Reshaping a Two-Helix Minibinder for an HNH Endonuclease Domain

The target is an HNH endonuclease domain-containing protein from Eubacteriales.

Target sequence: MATKYWKEIIENSKLTDIYTGEGFNNSNYEKLGNVSIDHFMPWSFIGHDKLWNLVPTFKNVNSSKSDNLPSLEKYFESFKEMQFKGVDFMRKRKNGTKYLEDYLDVNKELDLKGICSINGVINRERFYRDIDNTIKPIYQIAYNQGYGEWEYRNRGLEYKEIIREEMPIYK

Starting binder sequence: NEGAAFIEAILNPLHEERRSIRRQLKEAKEAGDEDSPEAKELKKQLKVVMKQISFALDVFLEAL

Backbone model:
């Protein structure tokens, strides 16, 4: 579900990866790996694959992030914008209400039928506040449990051994 | 406060159990035993713990 969701948005929007600022195109796929779905809050902490915690990135970037917390200072505003763009696109698509059920975690009063209607409107300011109130408390919990903070760094060729480990051998 | 008590009483023990299971699975892999019946049971237990963590986080967020 998440891969189909984000690929459809990528194919119909000009999106940039929140961690690198790079666009999703073939040149960057050769450099950074194919599209990979990242758990903003690590899966080992959050325990689910709900869309409100998922963003597209590149395989090599996702592998570098691993099980760490992304820097909120660097990435949280871009994360919220990516999430809003995804919801704003998908609410206009066939089965939008089904895809957007995950966002009831973020706002239980979200009127899925209303925002997915032909004249529907989604409130950007409210959406950003709802994401703030969801992510910030659980981020603090994960931080207090000893999760490391991570920032993307364009590392050199030492990644060769890491790439072998992160690339699926059993594929 | 009440949120902190929930975190300490419910969430933190679950994450400690996750870390313990993950540590045992790492040890099994290093010993070449990752496909043993014991490692398979640990993987099953890890799935259960992760579902419990997901549910507990939902409850915590509901209470905010």
């Amino acid at each position: 579900m998440a891969t189909k969701y984000w690929k459809e948005i990528i194919e119909n929007s000009k999106l940039t990866d929140i961690y690198t600022g790079e666009g999703f195109n073939n040149s960057n796929y050769e450099k950074l790996g194919n599209v990979s779905i990242d758990h903003f809050m690590p899966w080992s902490f959050i325990g689910h694959d709900k869309l409100w915690n998922l963003v597209p990135t590149f395989k090599n970037v996702n592998s570098s992030k691993s099980d760490n917390l992304p820097s909120l200072e660097k990435y949280f505003e871009s994360f919220k914008e990516m999430q809003f763009k995804g919801v704003d696109f998908m609410r206009k698509r066939k089965n939008g209400t089904k895809y957007l059920e995950d966002y009831l975690d973020v706002n239980k009063e979200l009127d899925l039928k209303g925002i997915c209607s032909i004249n529907g409107v989604i409130n950007r300011e409210r959406f950003y506040r709802d994401i703030d109130n969801t992510i910030k408390p659980i981020y603090q919990i994960a931080y207090n449990q000893g999760y490391g903070e991570w920032e993307y760094r364009n590392r050199g060729l030492e990644y060769k051994e890491i790439i072998r480990e992160e690339m699926p051998i059993y594929k | 406060n009440e949120g902190a008590a929930f975190i300490e009483a419910i969430l933190n023990p679950l994450h400690e159990e996750r870390r313990s299971i993950r540590r045992q699975l790492k040890e099994a892999k290093e010993a070449g035993d990752e496909d043993s019946p014991e490692a398979k049971e640990l993987k099953k237990q890890l799935k259960v713990v992760m579902k419990q963590i997901s549910f507990a986080l939902d409850v915590f967020l509901e209470a905010l």

Every structure and every outcome described here was computed by a structure prediction model; nobody has measured binding.

The first design makes three swaps: Met50Phe + Leu57Glu + Leu64Met. Predicted binding is weaker, so the starting binder remains the running best. In that binder, Met50 and Leu57 sit on helix 2, where Met50 covers the target's Trp43 and Ser44 and Leu57 covers Phe45 and Ile46. Leu64, at the chain's end, rests on Pro137. The model gives no clear placement for the new side chains. A likely contributor is Leu57Glu, which puts a charge where a greasy side chain met Phe45 and Ile46, but the three swaps were not separated.

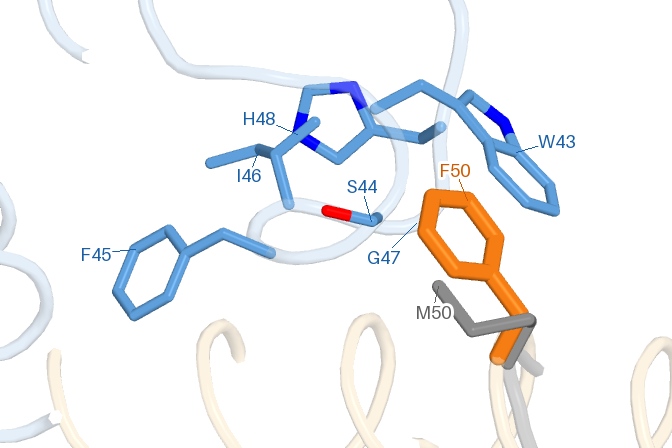
Met50Phe, with the old side chain in gray, the new one in orange and target residues including Trp43, Ser44 and Phe45 in blue; the variant is laid onto the earlier design's pose. Only one of the repeated predictions is pictured each time, with dashes for its possible hydrogen bonds; only those that persist from model to model count as bonds in the text.

Next come two swaps on helix 1, Leu11Ile + Arg19Asn. Predicted affinity is higher, and both are carried forward. Leu11 only grazes the target's Ile141 and Gln145, while Ile11 makes a proper hydrophobic contact with Ile141. Arg19 has just a slight touch on Gln145, and Asn19 has no steady contact at all. The better fit of Ile11 against another greasy side chain may be what helps, though the pair was only tested together.

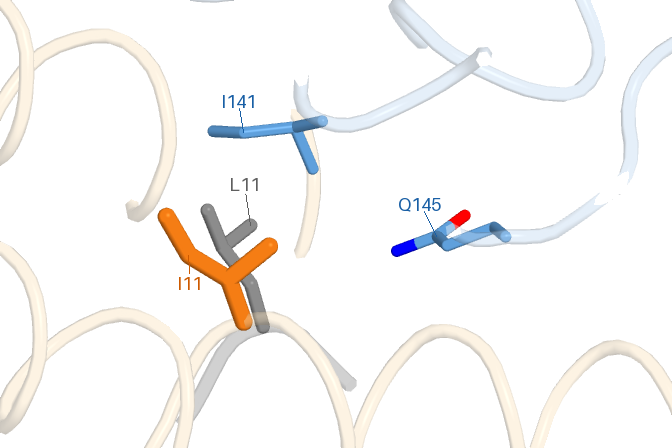
Leu11Ile beside the target's Ile141 and Gln145.

The following design pairs His15Gln on helix 1 with Phe60Tyr on helix 2. Predicted binding is far weaker, and the running best stays put. There, His15 hydrogen-bonds to the backbone of the target's Phe45 and to Gln145, and lies against both residues. Phe60 sits on Pro137 and Ile141. Neither replacement is placed clearly enough to read its contacts, so the model offers no explanation for the size of the drop, or for which swap matters more.

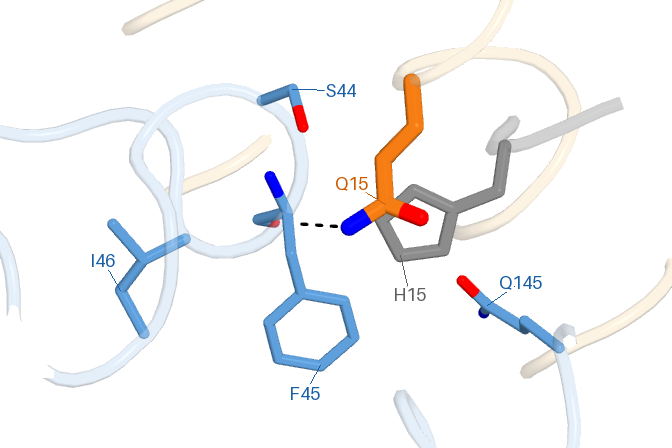
His15Gln near the target's Ser44, Phe45 and Gln145.

Phe60Tyr returns, this time with a different partner: Asn19Lys + Phe60Tyr. Now predicted affinity is higher, and both swaps join the running best. Lys19 gains a hydrogen bond to the backbone of the target's Gln145, where Asn19 had no steady contact. Tyr60 keeps its hold on Ile141 but loses the one on Pro137. The new polar contact from Lys19 is a plausible source of the gain. Tyrosine at 60 is evidently tolerated here, since it keeps an aromatic ring against Ile141.

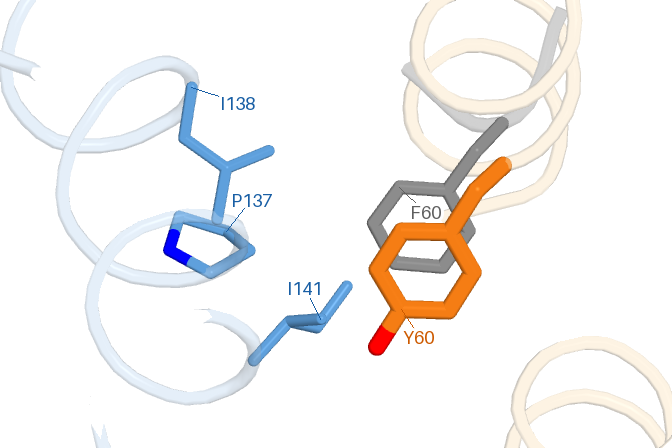
Phe60Tyr facing the target's Pro137, Ile138 and Ile141.

His15Gln also gets another hearing, in Pro13Gln + His15Gln, both on helix 1. Predicted binding is stronger, and the running best takes on both. Residue 13 has no steady target contact before or after. Gln15 trades the old hydrogen bonds for one to the backbone of the target's Ser44, and still lies against Gln145. Elsewhere, Glu8 picks up Ile141 as Ile7 lets it go, and Leu57 reaches Ile138. Glutamine is polar like histidine, which may be why it can serve at this spot, but the contacts don't show what drives the gain.

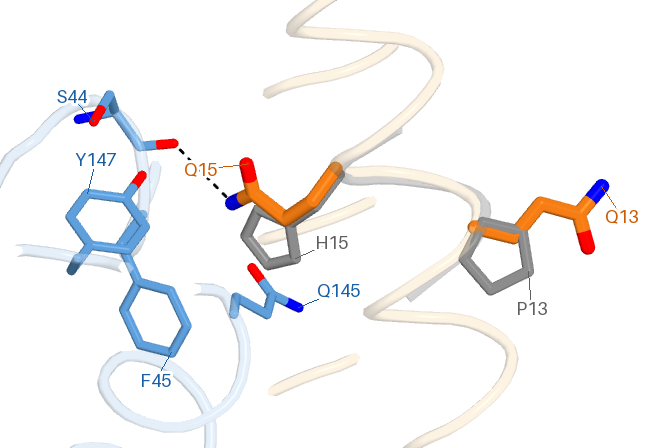
Pro13Gln and His15Gln with the target's Ser44, Phe45, Gln145 and Tyr147.

Two more helix 1 swaps follow, Glu8Gln + Gln15Met. Predicted affinity is far lower, and neither is kept. Gln8 is left with only a faint touch on the target's Ile141, which Glu8 had covered. Met15 lies against Phe45 and Gln145 but gives up the hydrogen bond to the backbone of Ser44. On helix 2, the unchanged Ser54 loses its contact with Gly47 and gains a hydrogen bond to the backbone of Ile46. Methionine's side chain cannot replace glutamine's polar contact, a probable part of the loss.

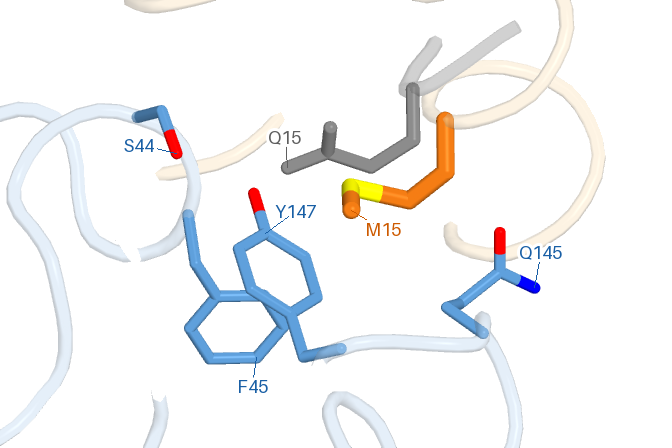
Gln15Met with the target's Ser44, Phe45, Gln145 and Tyr147.

The next design combines Glu16Asp + Gln52Lys + Leu61Gln. Predicted binding is far weaker, and the running best is unchanged. Glu16 and Gln52 have no steady contact with the target, whereas Leu61, on helix 2, is buried against Thr134, Pro137 and Ile138. None of the new side chains has a clear placement. Putting a polar amide into Leu61's greasy surroundings is the most suggestive change, though the design cannot isolate it.

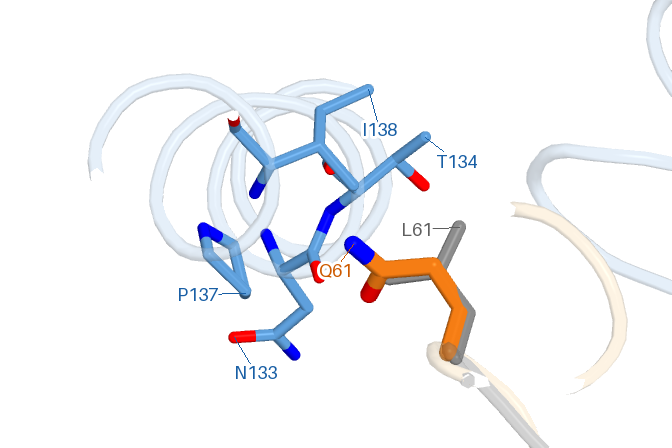
Leu61Gln near the target's Asn133, Thr134, Pro137 and Ile138, with the variant laid onto the earlier design's pose.

Helix 2 changes again with Leu57Met + Glu62Arg. Predicted affinity is essentially unchanged, and the running best stays as it was. Met57 keeps the target's Phe45 and Ile46 but loses Ile138. Glu62 had a salt bridge with Lys108; Arg62, which carries the same charge as that lysine, only lies against it and hydrogen-bonds to it through its own backbone. Gln15 and Lys19 gain contacts with Phe45 and Gln145, while Ile11 loses Ile141 and Leu61 loses Ile138. These gains and losses may roughly cancel.

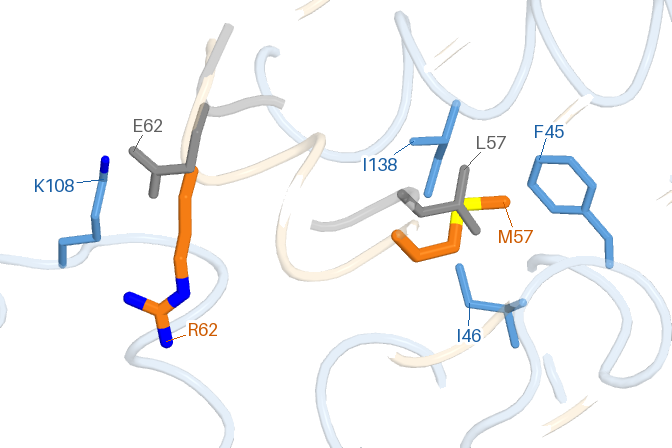
Leu57Met and Glu62Arg with the target's Phe45, Ile46, Lys108 and Ile138.

Then come Ile53Leu + Tyr60Met, also on helix 2. Predicted binding is far weaker, and both are dropped. Ile53 has only a marginal touch on the target's Phe45, but Tyr60 sits squarely on Pro137 and Ile141. The model does not place either new side chain clearly. Methionine is greasy but has no aromatic ring, and losing that ring at 60 may matter.

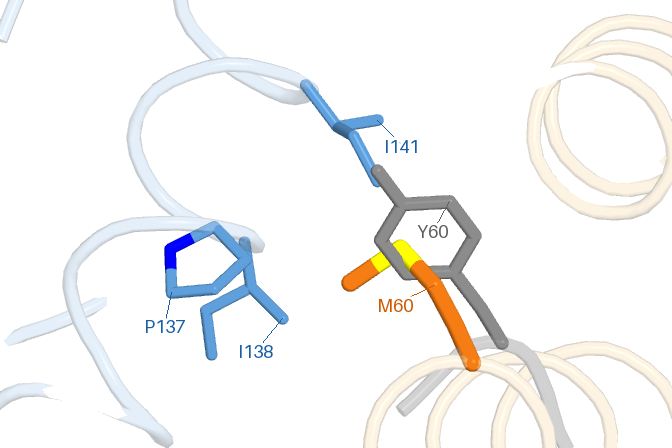
Tyr60Met facing the target's Pro137, Ile138 and Ile141.

Three swaps to aliphatic residues come together in Glu8Ile + Leu57Val + Tyr60Ile. Predicted affinity is far lower, and the running best holds. Before the swaps, Glu8 and Tyr60 both contact the target's Ile141, Tyr60 also covers Pro137, and Leu57 spans Phe45, Ile46 and Ile138. Afterwards no contact can be read with confidence. Valine is smaller than leucine and isoleucine lacks tyrosine's ring, so lost coverage is a reasonable guess, with no way to divide the blame.

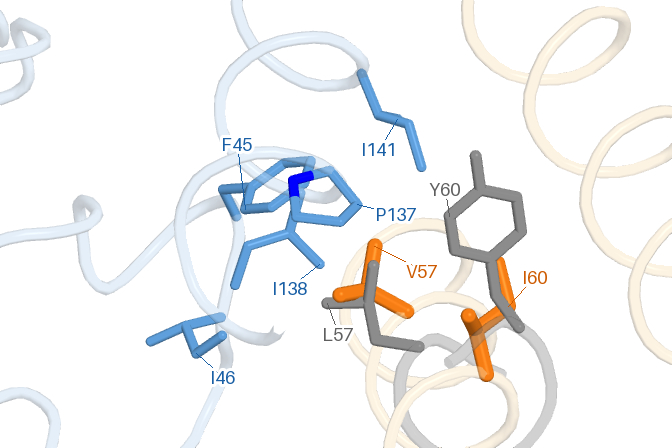
Leu57Val and Tyr60Ile with the target's Phe45, Ile46, Pro137, Ile138 and Ile141.

Helix 1 alone changes in Ile7Tyr + Glu16Asp + Glu30Ala. Predicted binding is stronger, and all three enter the running best. Yet the contacts hardly move: residues 7 and 30 have no steady target contact before or after, and Asp16 adds only a slight touch on the target's Gln145. The interface therefore does not explain the gain. It does show that Glu16Asp, seen earlier in a much weaker design, can be accommodated.

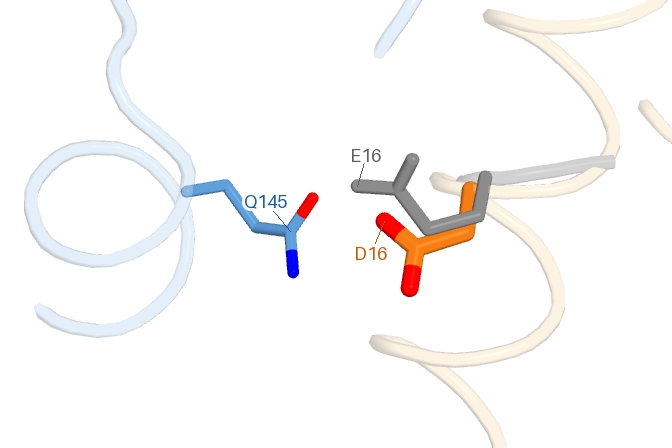
Glu16Asp beside the target's Gln145.

The next pair is Asn12Pro on helix 1 + Glu62Asp on helix 2. Predicted affinity is far lower, and neither is adopted. Asn12 hydrogen-bonds to the target's Gln145 and lies against it, while Glu62 forms a salt bridge with Lys108. Neither new residue is placed clearly. Proline has no polar side chain to replace asparagine's, which may be part of the problem; aspartate keeps the charge at 62 but is shorter.

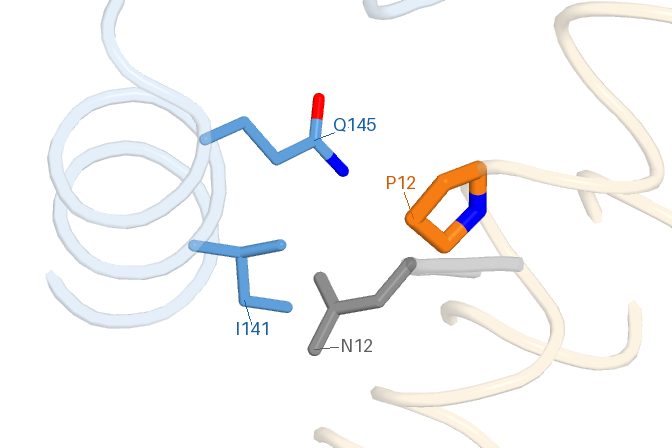
Asn12Pro near the target's Ile141 and Gln145.

Helix 1 then takes Glu8Ala + Asp16Leu + Lys19Phe. Predicted binding is far weaker, and the running best is retained. Glu8 had covered the target's Ile141, Asp16 had grazed Gln145, and Lys19 had hydrogen-bonded to both the backbone and the side chain of Gln145. The replacements have no reliable placement. Phenylalanine's side chain cannot make the hydrogen bonds that lysine made, a likely but unisolated cost.

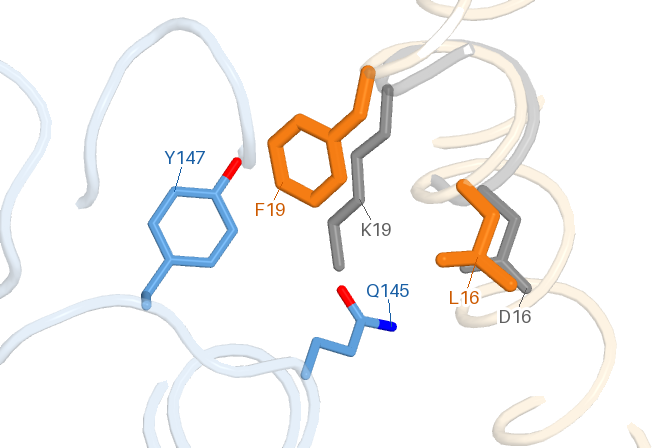
Asp16Leu and Lys19Phe with the target's Gln145 and Tyr147.

Ile11Thr + Met50Gln touches both helices. Predicted affinity is far lower, and both swaps are left behind. Thr11 merely grazes the target's Ile141, which Ile11 had covered, and Gln50 keeps Trp43 but loses Ser44. The unchanged Arg18 also loses its hydrogen bond to Tyr147. Both new side chains are more polar than the ones they replace, which probably suits these greasy contacts less well.

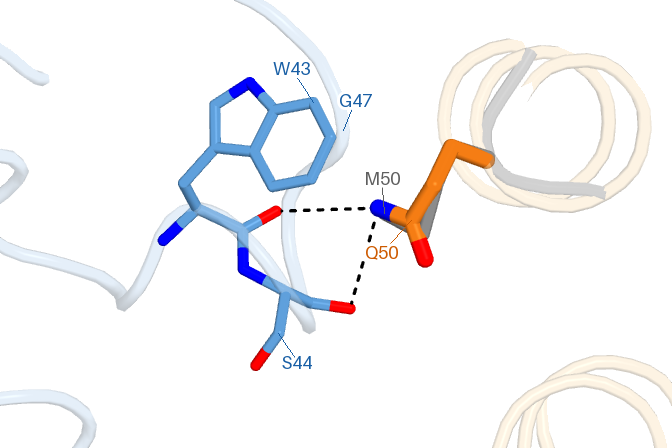
Met50Gln with the target's Trp43, Ser44 and Gly47.

Another helix 2 pair is Asp58Asn + Leu61Phe. Predicted binding is far weaker, and the running best stands. Asp58 sits near the target's Asp105, a like charge, so removing its charge might have looked helpful. Leu61 lies on Thr134 and Ile138. Neither new side chain is clearly placed. Phenylalanine is bulkier than leucine and may not fit the same space, but the effect of Asp58Asn remains unknown.

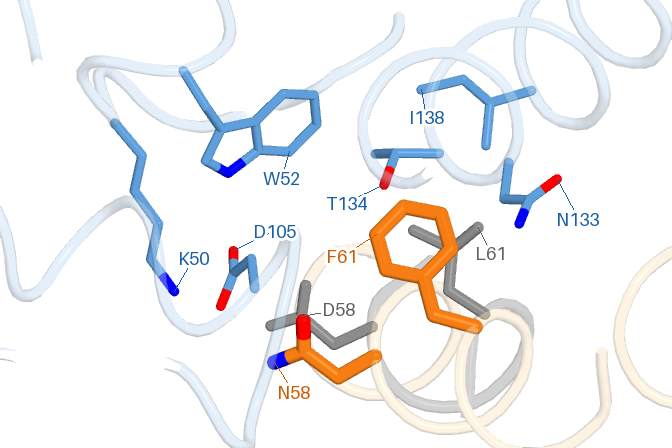
Asp58Asn and Leu61Phe with the target's Lys50, Asp105, Thr134 and Ile138 among the residues drawn.

Ser20Gly on helix 1 + Leu57Ile on helix 2 make up the next design. Predicted affinity is higher, and both are carried forward. Residue 20 has no steady target contact in either version. Ile57 keeps the target's Phe45 and Ile46 but gives up Ile138, so the contacts do not account for the improvement. They do suggest that a greasy side chain at 57 can work without reaching Ile138.

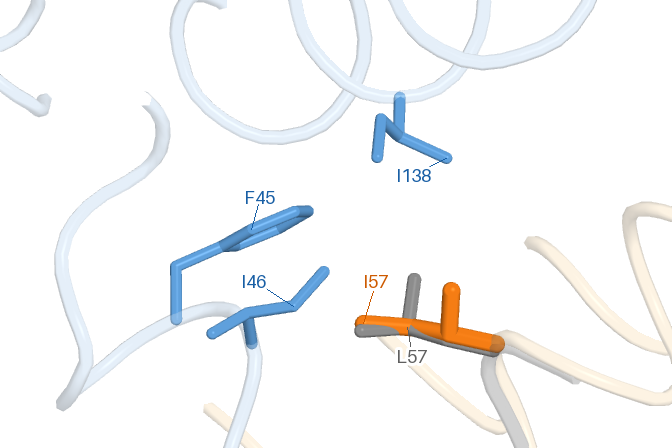
Leu57Ile with the target's Phe45, Ile46 and Ile138.

That last design is the overall best, with predicted binding far stronger than that of the starting binder.

Final binder sequence: NEGAAFYEAIINQLQDERKGIRRQLKEAKAAGDEDSPEAKELKKQLKVVMKQISFAIDVYLEAL

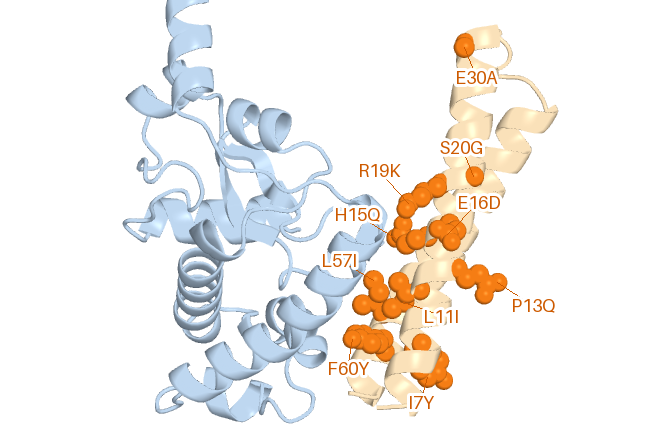
The whole final complex, with the target in pale blue, the binder in pale orange and the side chains that differ from the start as orange spheres.

What does this target seem to want? On helix 1, the predictions favor a greasy Ile11 against the target's Ile141, and polar side chains around Gln145 and the backbone of Ser44 and Phe45: Asn12, Gln15, Arg18 and Lys19. Histidine also served at 15 in earlier versions. Arg18 was never varied, so its value is inferred from its contacts alone. Glu8 covers Ile141, and the designs replacing it with glutamine, isoleucine or alanine all fared far worse, always alongside other swaps.

On helix 2, they favor greasy side chains at 50, 57 and 61: Met50 over Trp43 and Ser44, Ile57 over Phe45 and Ile46, and Leu61 over Thr134 and Ile138. An aromatic ring suits 60, next to Pro137, Ile138 and Ile141. Glu62 pairs well with the positive Lys108, although arginine there, combined with Leu57Met, cost nothing overall.

The predictions advise against polar or bulkier residues at 61, aliphatic ones at 60, a charge at 57, proline at 12, and greasy replacements at 15 and 19. Each of these warnings comes from swaps made in company, so they are leads to test one at a time. Some gains also came with little change at the interface, a reminder that contacts alone do not tell the whole story.